Student: One aspartate stands out here: an acidic residue in a loop, with threonine on one side and glutamine on the other. It belongs to a BIG2 domain-containing protein, and the binder facing it is an antibody Fv made of VH and VL. These are the sequences.
Target: MPDSIKTLKVGDTYDLNVVVEPSNQSKLLKYTTDQTNIVSINRDGQVTAEAQGIATVKATVGNMSDTITINVEA
Starting design: VH: EVQLVESGGGLVQPGGSLRLSCAASGYTISDYQMHWVRQAPGKGLEWVGYNYLLVGDTNYNEKFKGRFTISSDKSKNTAYLQMNSLRAEDTAVYYCSRDGFGEGLDYWGQGTLVTVSS VL: DIQMTQSPSSLSASVGDRVTITCRASQAISFYLAWYQQKPGKAPKLLIYSVDDLQTGVPSRFSGSGSGTDFTLTISSLQPEDFATYYCQEHSKGLFTFGQGTKVEIK

Co-folded model of the target and the binder:
């Protein structure tokens, strides 16, 4: 599993572009984060960098998940 | 089998201090936010704050800033709530609870009662 | 700061009834909304997170809906074990705010 780290600046947006297979399960995709004060994520997988810090974003389909670390700089 | 156990509650006089502990087992405390939530007798839930050691973040309900301090000790897998300058209105059951990685407060301790009375 | 207001504060219902509890946020919170059940003398229990996702082990008669500022918990057919107090809770922007609670009592 590749480690994923993405660096953003406050105010940036970033599309995660998570691919779900089989593709008919894409509407089951859900996003969470451990730090809603650092990043926000909409239902389409667009991350918005809200404040300086580090947050982990988790994408989940059923019992399967993957994570990415978002590093937000001022 | 995640378990959270609060301790350290008891009777304390107004103006006094008390430190509550939340011992965690079944996971590493530094990897998740650890929250404190209180409930006065017959009242609703009130969020106190959290500590998140992984990223060095601590955040408080503004109501408690300056009097309450949240911390954690990774070597003991234990979170703490230090309460100072206690008042009668701080009488409550205090819970610790884990944030399930942005999926809500998924595990709760049994609570520990703090009574602030003369 | 975000304020959460639940309606009603209490209700009486019979086993088998459909029960609806609402929660309103003072500003938009996206999908950062959870529901908890609490029985007397017990810690709260997470029922629903992210507006409409059931926590593991929660019966399917519980459901959540809503968006923006208006959110609903529904119990489709009330059971004897569902008489409890229910709380909504937002967790946007690093703050965690509970609604005042809704007590569901037997009629």
């Amino acid at each position: 599993m590749p480690d994923s780290i993405k660096t953003l600046k406050v105010g940036d947006t970033y599309d995660l572009n998570v691919v779900v297979e089989p593709s008919n399960q894409s509407k089951l995709l859900k996003y969470t984060t451990d730090q809603t004060n650092i990043v926000s994520i909409n239902r389409d997988g667009q991350v918005t960098a809200e404040a300086q810090g580090i947050a982990t974003v988790k994408a989940t389909v059923g019992n399967m998940s993957d994570t990415i670390t978002i590093n937000v700089e001022a | 089998e995640v378990q959270l156990v609060e301790s350290g509650g008891g009777l304390v006089q107004p103006g006094g201090s008390l430190r509550l502990s939340c011992a965690a087992s079944g996971y590493t405390i530094s990897d998740y936010q650890m929250h404190w939530v209180r409930q006065a007798p017959g009242k609703g839930l009130e969020w106190v704050g959290y500590n998140y050691l992984l990223v060095g973040d601590t955040n408080y309900n503004e109501k408690f800033k300056g009097r309450f301090t949240i911390s954690s000790d990774k070597s003991k897998n234990t979170a703490y709530l230090q309460m100072n300058s206690l008042r009668a209105e701080d009488t409550a059951v205090y819970y610790c609870s884990r944030d399930g990685f942005g999926e809500g407060l998924d595990y709760w301790g049994q609570g520990t009662l703090v009574t602030v009375s003369s | 700061d975000i304020q959460m207001t639940q309606s009603p504060s209490s209700l009486s219902a019979s086993v088998g009834d459909r029960v609806t509890i609402t929660c309103r946020a003072s500003q938009a919170i996206s999908f950062y909304l959870a529901w908890y059940q609490q029985k007397p003398g017990k810690a709260p229990k997470l029922l629903i997170y992210s507006v409409d996702d059931l926590q593991t082990g929660v019966p399917s008669r519980f459901s959540g809906s809503g968006s923006g500022t208006d959110f609903t918990l529904t119990i489709s057919s009330l059971q004897p074990e569902d008489f409890a107090t229910y709380y909504c809770q937002e967790h946007s922007k690093g703050l965690f705010t509970f609604g005042q609670g809704t007590k569901v009592e037997i009629k």
What meets that aspartate?

Tutor: It is Asp34 of the target, and VH does most of the work there. The Tyr52 side chain hydrogen-bonds to it and packs on it and Gln35, while Gln33 reaches its backbone. VH Phe101 packs on Asp34, Thr56 and Lys58, and VH Glu103 forms a salt bridge with Lys58. VL covers Lys30, Thr36 and the Ile41 to Arg43 stretch. Antibody residues are numbered straight along each chain. Everything here, structures and verdicts alike, is computed; no assay stands behind it.

Student: Could you give me your best estimate of whether VH D57N/F101Q strengthens, weakens or preserves binding to the target?

Tutor: Preserves it, by this estimate, so the working design stays as it is. Position 57 is in CDR-H2, where Asp57 hydrogen-bonds to target Gln35; Asn57 does the same, plausibly because it is also polar. Position 101 is in CDR-H3. Gln101 gives up Phe101's packing and its backbone hydrogen bond to Thr32, keeping only light contacts. Why that costs so little, the contacts don't explain.

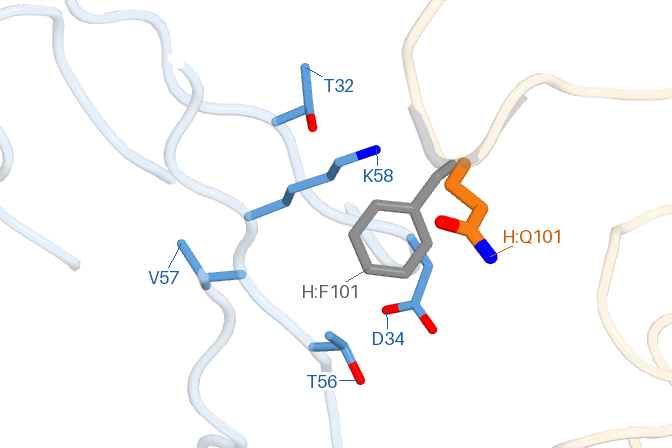
VH F101Q beside target Thr32, Asp34, Thr56, Val57 and Lys58, with the old side chain gray, the new one orange and the target blue. These views use one predicted model apiece and draw its polar contacts as dashes; the description keeps to bonds found in a majority of the models.

Student: If I introduce VH V55L with VL Y32Q/S50D/V51I, does binding go down?

Tutor: Yes, it is predicted to drop, and the working design is kept. Before the change, VL Tyr32 in CDR-L1 packs on target Thr36 and its side chain hydrogen-bonds to the backbone of Ile41. VH Val55 lightly meets Gln35, and VL Ser50 and Val51 lightly meet Arg43. Afterwards the model settles on no clear interface, so the new contacts can't be read. An acid at VL 50 might even seem to suit Arg43, so the drop remains unexplained.

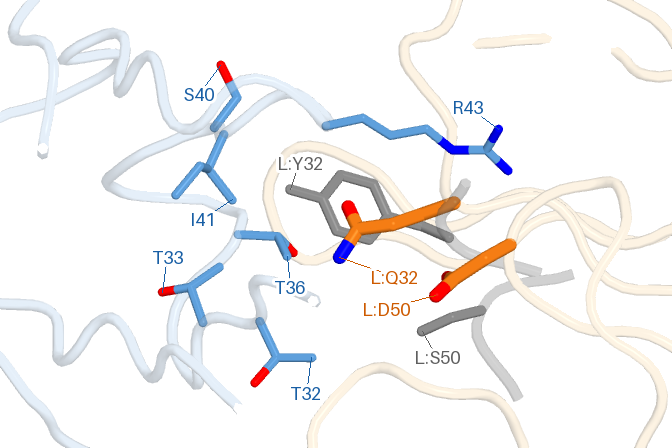
VL Y32Q/S50D beside target Thr32, Thr33, Thr36, Ser40, Ile41 and Arg43.

Student: Does VH Y50L/G102D with VL D53E/S92H give this binder better affinity for the target than the working design has?

Tutor: No, poorer predicted affinity, and the working design is unchanged. VL Asp53, in CDR-L2, starts with a salt bridge to target Lys30. VH Tyr50 grazes Gln35 and Asn37, VH Gly102 grazes Thr32 and Thr33, and VL Ser92 grazes Thr36. The new interface is unresolved. One possible reason is that Asp102 puts a charge beside two neutral threonines, but four substitutions arrive together and none can be singled out.

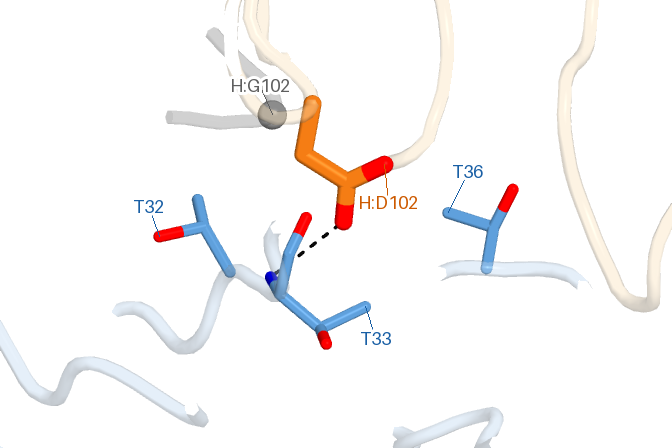
VH G102D beside target Thr32, Thr33 and Thr36.

Student: Relative to the working design, would VH F101Y/G102K be expected to raise or lower binding to the target?

Tutor: Lower it, most likely; neither substitution is kept. Both sit in CDR-H3. Phe101 packs on Asp34, Thr56 and Lys58, and Tyr101 keeps the ring but adds a hydroxyl. Gly102 has only light contact with Thr32 and Thr33, and Lys102 brings a long, charged chain there. Again no clear interface emerges. The neutral threonines may be poor partners for that charge, though the pair leaves each substitution's share unknown.

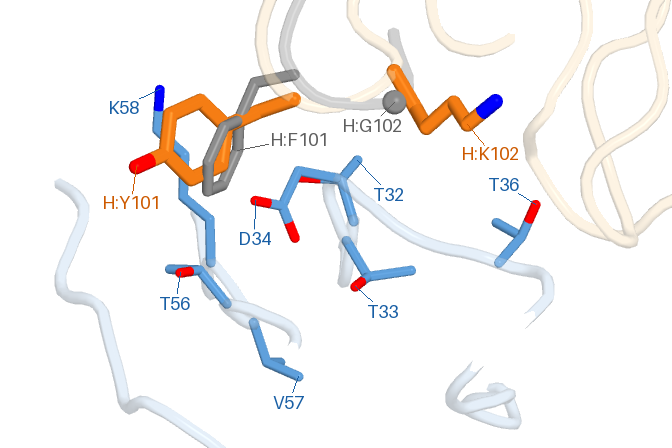
VH F101Y/G102K beside target Thr32, Thr33, Asp34, Thr36, Thr56, Val57 and Lys58.

Student: Say what VH D57P/F101H with VL Y32M/G94R does to the interaction with the target.

Tutor: It loosens the interaction, by prediction, so the working design stands. At stake are VH Asp57's hydrogen bond to Gln35, Phe101's packing, VL Tyr32's contacts with Thr36 and Ile41, and the backbone hydrogen bond from VL Gly94, in CDR-L3, to Thr36. The model cannot place the altered interface with confidence. Arg94 may contribute, being bulky and positive beside neutral Thr36, but the four effects can't be separated.

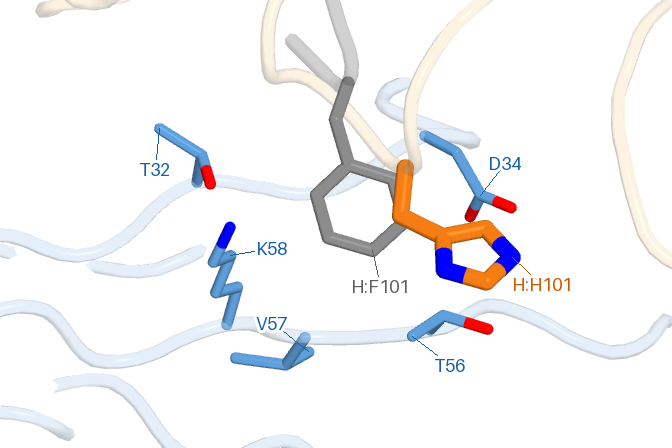
VH F101H beside target Thr32, Asp34, Thr56, Val57 and Lys58.

Student: Could you give me your best estimate of whether VL F31Y/S50L strengthens, weakens or preserves binding?

Tutor: Strengthens, by this estimate, and both substitutions join the working design. In CDR-L1, Phe31 packs on target Asn42 and Arg43. Tyr31 packs on Lys30, Tyr31 and Arg43 of the target, and its side chain hydrogen-bonds to the backbone of target Tyr31. In CDR-L2, Ser50 only grazes Arg43, whereas Leu50 packs on Lys30 and Thr32. The new hydroxyl and the larger greasy side chain probably help, in proportions unknown. The gain comes even though VH Gln33 and Asp57 lose their hydrogen bonds to Gln35.

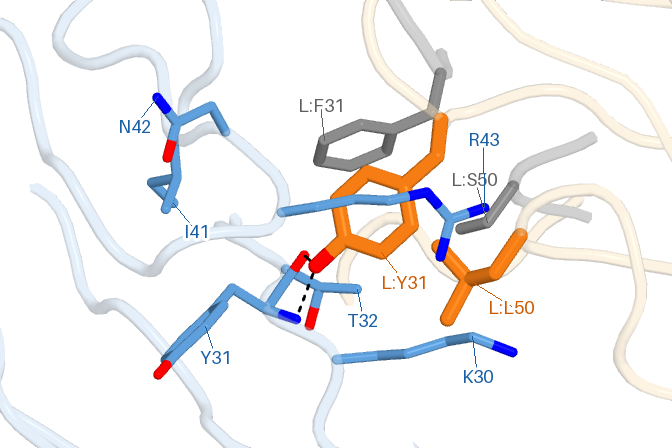
VL F31Y/S50L beside target Lys30, Tyr31, Thr32, Ile41, Asn42 and Arg43.

Student: If I introduce VH D57S/G100Y into that, does binding go down?

Tutor: No, it is predicted to go up, and the working design now carries both. Asp57 has shifted to a hydrogen bond with target Asn37; Ser57 trades that for a light touch on Gln35. In CDR-H3, Gly100 has no steady contact and Tyr100 only brushes Lys58. These direct contacts don't account for the gain. Other changes accompany it: VH Glu103 hydrogen-bonds to Thr32, VL Tyr32 packs on Thr36 and VL Leu50 gains a backbone hydrogen bond to Lys30, while Phe101 loses its own to Thr32.

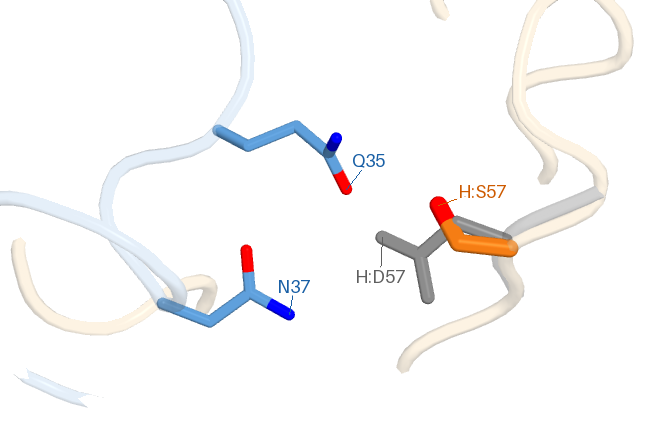
VH D57S beside target Gln35 and Asn37.

Student: Does VL Y31F/L50S/K93R/L95T give better affinity than the working design has?

Tutor: No, much poorer predicted affinity; none of the four is kept. Phe31 still packs on target Arg43 but loses the hydrogen bond to the backbone of Tyr31. Ser50 merely grazes Lys30 and Thr32. In CDR-L3, Arg93 loses Lys93's backbone hydrogen bond to Thr36, and position 95 has no steady contact either way. Losing the hydroxyl at 31 and the greasy bulk at 50 is a reasonable explanation, but K93R and L95T cloud it.

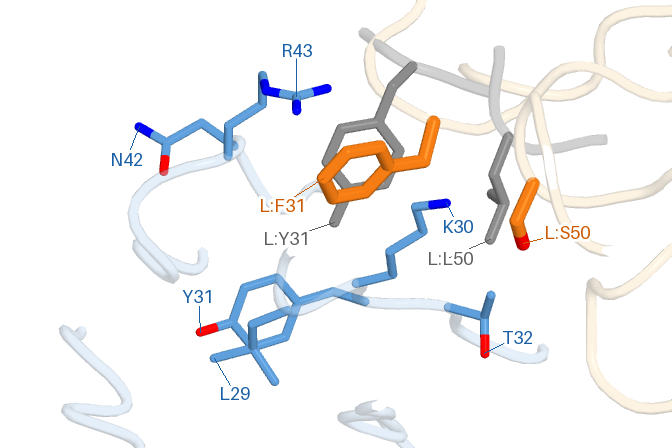
VL Y31F/L50S beside target Leu29, Lys30, Tyr31, Thr32, Asn42 and Arg43.

Student: Relative to the working design, would VH Y50D with VL S30T be expected to raise or lower binding?

Tutor: Lower it, most likely, so neither is adopted. VH Tyr50 lightly touches target Asn37, and the smaller Asp50 has no steady contact. VL Ser30 hydrogen-bonds through its side chain to the backbone of Ile41; Thr30 still has a hydroxyl but makes only light contact. VH Tyr52 and Val55 also stop packing on Gln35. The shorter side chain at 50 may be part of the reason, but the pair is not separated.

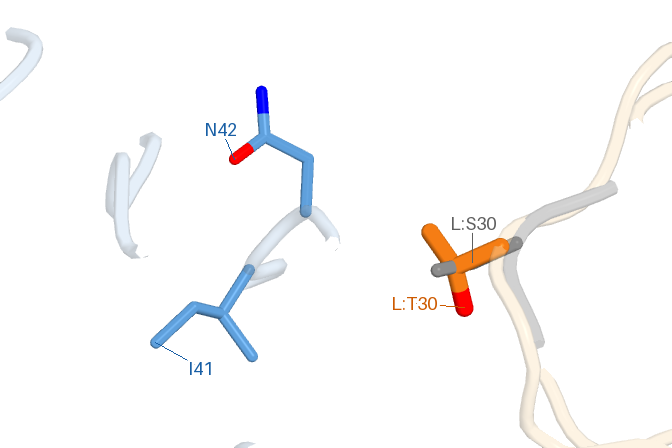
VL S30T beside target Ile41 and Asn42.

Student: Say what VH F101E with VL K93L does to the interaction.

Tutor: It loosens the interaction, by prediction, and the working design is retained. Glu101 gains a salt bridge with target Lys58 and a backbone hydrogen bond to Thr32. It still packs on Asp34, but no longer on Thr32, Thr33 or Thr56. Leu93 keeps the backbone hydrogen bond to Thr36 and packs on the target's Glu50. The new salt bridge evidently doesn't rescue the pair; a negative charge next to Asp34 may be part of the cost.

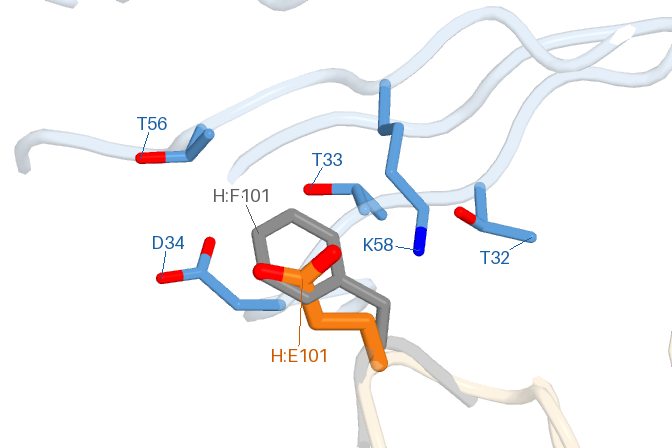
VH F101E beside target Thr32, Thr33, Asp34, Thr56 and Lys58.

Student: Could you give me your best estimate for VH G102T with VL Y32I/D53T/H91Q: does it strengthen, weaken or preserve binding?

Tutor: Strengthens, by this estimate, and all four enter the working design. VH Thr102 packs on target Thr33 and pairs with it, backbone to backbone. VL Gln91, in CDR-L3, keeps His91's packing on Thr36 and adds a side-chain hydrogen bond, a sensible match of polar groups. The other two give something up: Ile32 only grazes target Tyr31, and Thr53 packs on Lys30 without Asp53's salt bridge. The gain belongs to the set, not to any one member.

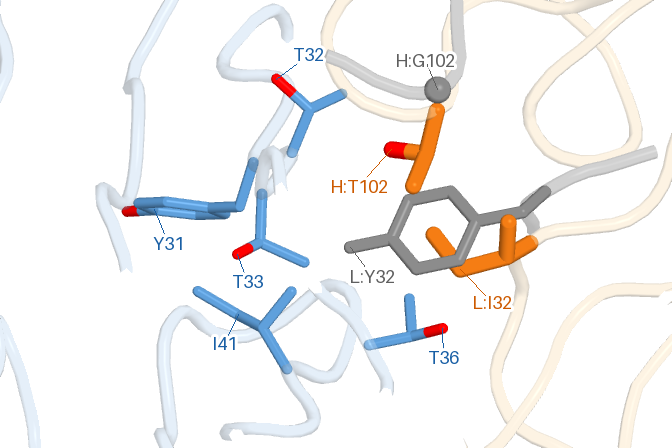
VL Y32I and VH G102T beside target Tyr31, Thr32, Thr33, Thr36 and Ile41.

Student: If I introduce VL Y31F/Q91T, does binding go down?

Tutor: Yes, it is predicted to drop, and the working design holds. Phe31 packs on target Tyr31, Asn42 and Arg43, but without a hydroxyl it can't hydrogen-bond to the backbone of Tyr31. Thr91 is shorter than Gln91 and only grazes Thr36, losing that hydrogen bond too. VH Thr102 also loses its contacts with Thr33. The missing polar contacts are a likely cause, shared in some unknown way.

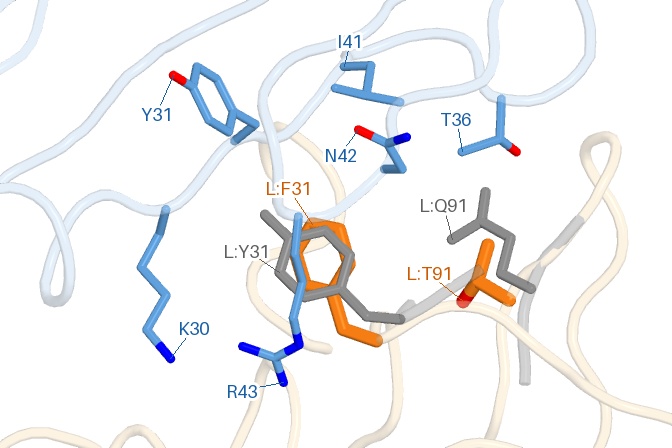
VL Y31F/Q91T beside target Lys30, Tyr31, Thr36, Ile41, Asn42 and Arg43.

Student: Does VH Y100D with VL Q91R give better affinity than the working design has?

Tutor: No, far poorer predicted affinity, so both are dropped. VH Asp100 loses even Tyr100's light touch on target Lys58, despite its opposite charge. VL Arg91 has no steady contact, so Gln91's packing and hydrogen bond to Thr36 disappear. A long, positive side chain is probably a poor replacement for a neutral one facing Thr36, though Y100D may share the blame.

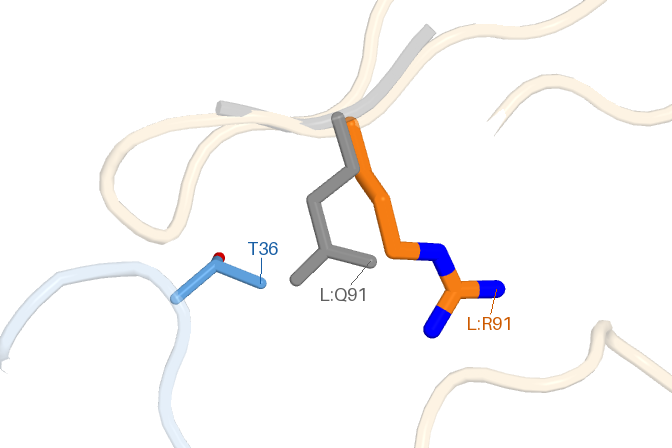
VL Q91R beside target Thr36.

Student: Relative to the working design, would VL Y31F/T53D be expected to raise or lower binding?

Tutor: Lower it, most likely; the working design keeps Tyr31 and Thr53. Asp53 restores the salt bridge with target Lys30 while still packing on it. Phe31 packs only on Arg43, losing Asn42 and the hydrogen bond to the backbone of Tyr31. The restored charge pair doesn't make up the difference, and the lost hydroxyl is the likelier reason.

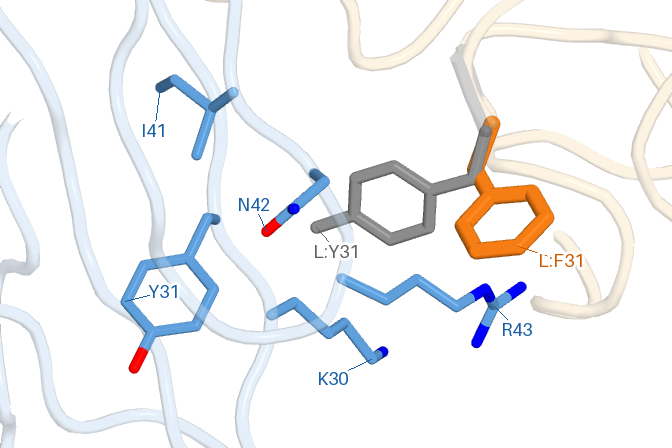
VL Y31F beside target Lys30, Tyr31, Ile41, Asn42 and Arg43.

Student: Say what VH F101K with VL Q91Y does to the interaction.

Tutor: It loosens the interaction by a wide margin, by prediction, and neither is kept. Lys101 retains the backbone hydrogen bond to target Thr32 and packs on Thr33, Asp34, Thr56 and Lys58. Tyr91 packs on Thr36 but lacks Gln91's hydrogen bond. With so many contacts surviving, their number can't explain the size of the fall. Placing one lysine against another, Lys58, may be part of it.

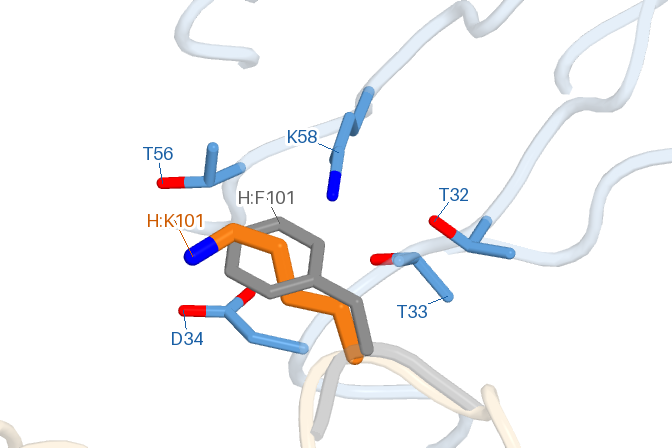
VH F101K beside target Thr32, Thr33, Asp34, Thr56 and Lys58.

Student: Could you give me your best estimate of whether VH Y50E/Y52N/F101Y/T102Y strengthens, weakens or preserves binding?

Tutor: Weakens, by this estimate, leaving the working design intact. Glu50 has no steady contact. Asn52 hydrogen-bonds to the backbone of target Asp34 but loses Tyr52's packing on Asp34 and Gln35, perhaps because it is smaller and has no ring. Tyr101 keeps Phe101's packing but not its backbone hydrogen bond to Thr32. Tyr102 packs on Asp34 and Thr36, giving up the backbone pairing with Thr33. No single change can be blamed.

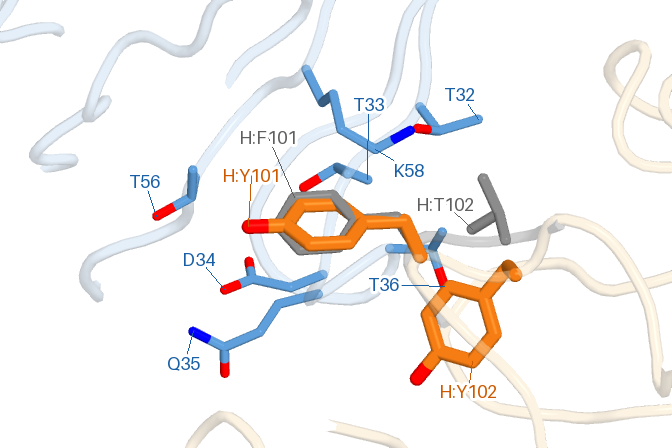
VH F101Y/T102Y beside target Thr32, Thr33, Asp34, Gln35, Thr36, Thr56 and Lys58.

Student: If I introduce VH F101A with VL L50F, does binding go down?

Tutor: Yes, it is predicted to drop sharply, and the working design is unchanged. Phe101 packs on five target residues, Thr32, Thr33, Asp34, Thr56 and Lys58, and VL Leu50 packs on Lys30 and Thr32. With both replaced, the model finds no clear interface. Ala101 is probably too small to fill the space of a phenyl ring, but Phe50's part is untested on its own.

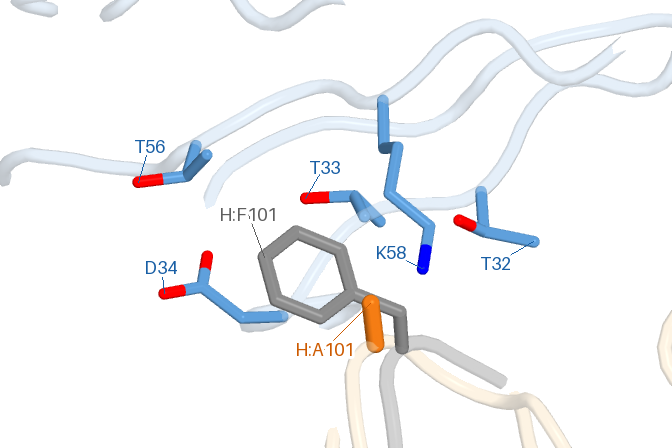
VH F101A beside target Thr32, Thr33, Asp34, Thr56 and Lys58.

Student: Which sequence is the overall best, then, and how does it compare with the start?

Tutor: It is the working design as it now stands, with VH D57S/G100Y/G102T and VL F31Y/Y32I/S50L/D53T/H91Q. Its predicted binding is far better than the start's, and the model places its interface clearly.
Final design: VH: EVQLVESGGGLVQPGGSLRLSCAASGYTISDYQMHWVRQAPGKGLEWVGYNYLLVGSTNYNEKFKGRFTISSDKSKNTAYLQMNSLRAEDTAVYYCSRDYFTEGLDYWGQGTLVTVSS VL: DIQMTQSPSSLSASVGDRVTITCRASQAISYILAWYQQKPGKAPKLLIYLVDTLQTGVPSRFSGSGSGTDFTLTISSLQPEDFATYYCQEQSKGLFTFGQGTKVEIK

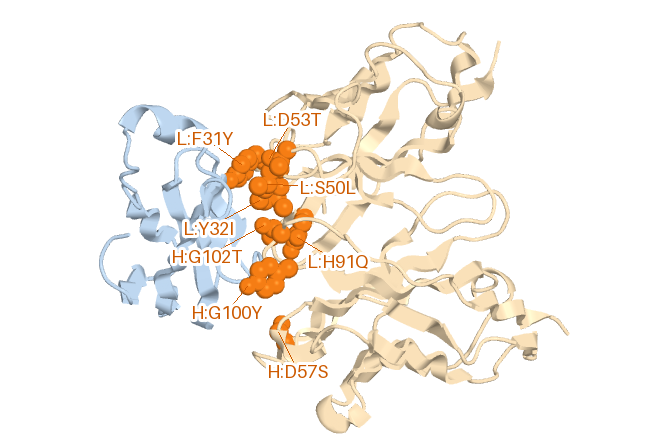
The whole final complex, with the target pale blue, the binder pale orange and the side chains that differ from the start shown as orange spheres.

Student: What does this target want from a binder?

Tutor: On VH, the predictions favor a large aromatic residue at 101, set against Thr32 to Asp34, Thr56 and Lys58. Phe is the safest choice: Tyr, His, Glu, Lys and Ala all appear in weaker variants, and only Gln, paired with D57N, comes out level. Thr at 102 suits Thr33 better than Asp, Lys or Tyr seem to. Tyr52 covers Asp34 and Gln35, and Glu103 answers Lys58.

On VL, they favor Tyr at 31, whose hydroxyl reaches the backbone of target Tyr31; Phe there loses out in all three variants that reintroduce it. Leu at 50 offers greasy cover for Lys30 and Thr32, and Gln at 91 gives Thr36 both packing and a hydrogen bond. Asp52 pairs with Arg43, and the backbone at 93 and 94 also holds Thr36.

What to avoid is a charge at VH 101 or 102, or an arginine at VL 91, 93 or 94. A salt bridge alone is no guarantee: those gained by VH Glu101 and VL Asp53 both come in weaker variants. Nearly all of this rests on substitutions made together, so each position's share remains an inference, and real binding is unknown.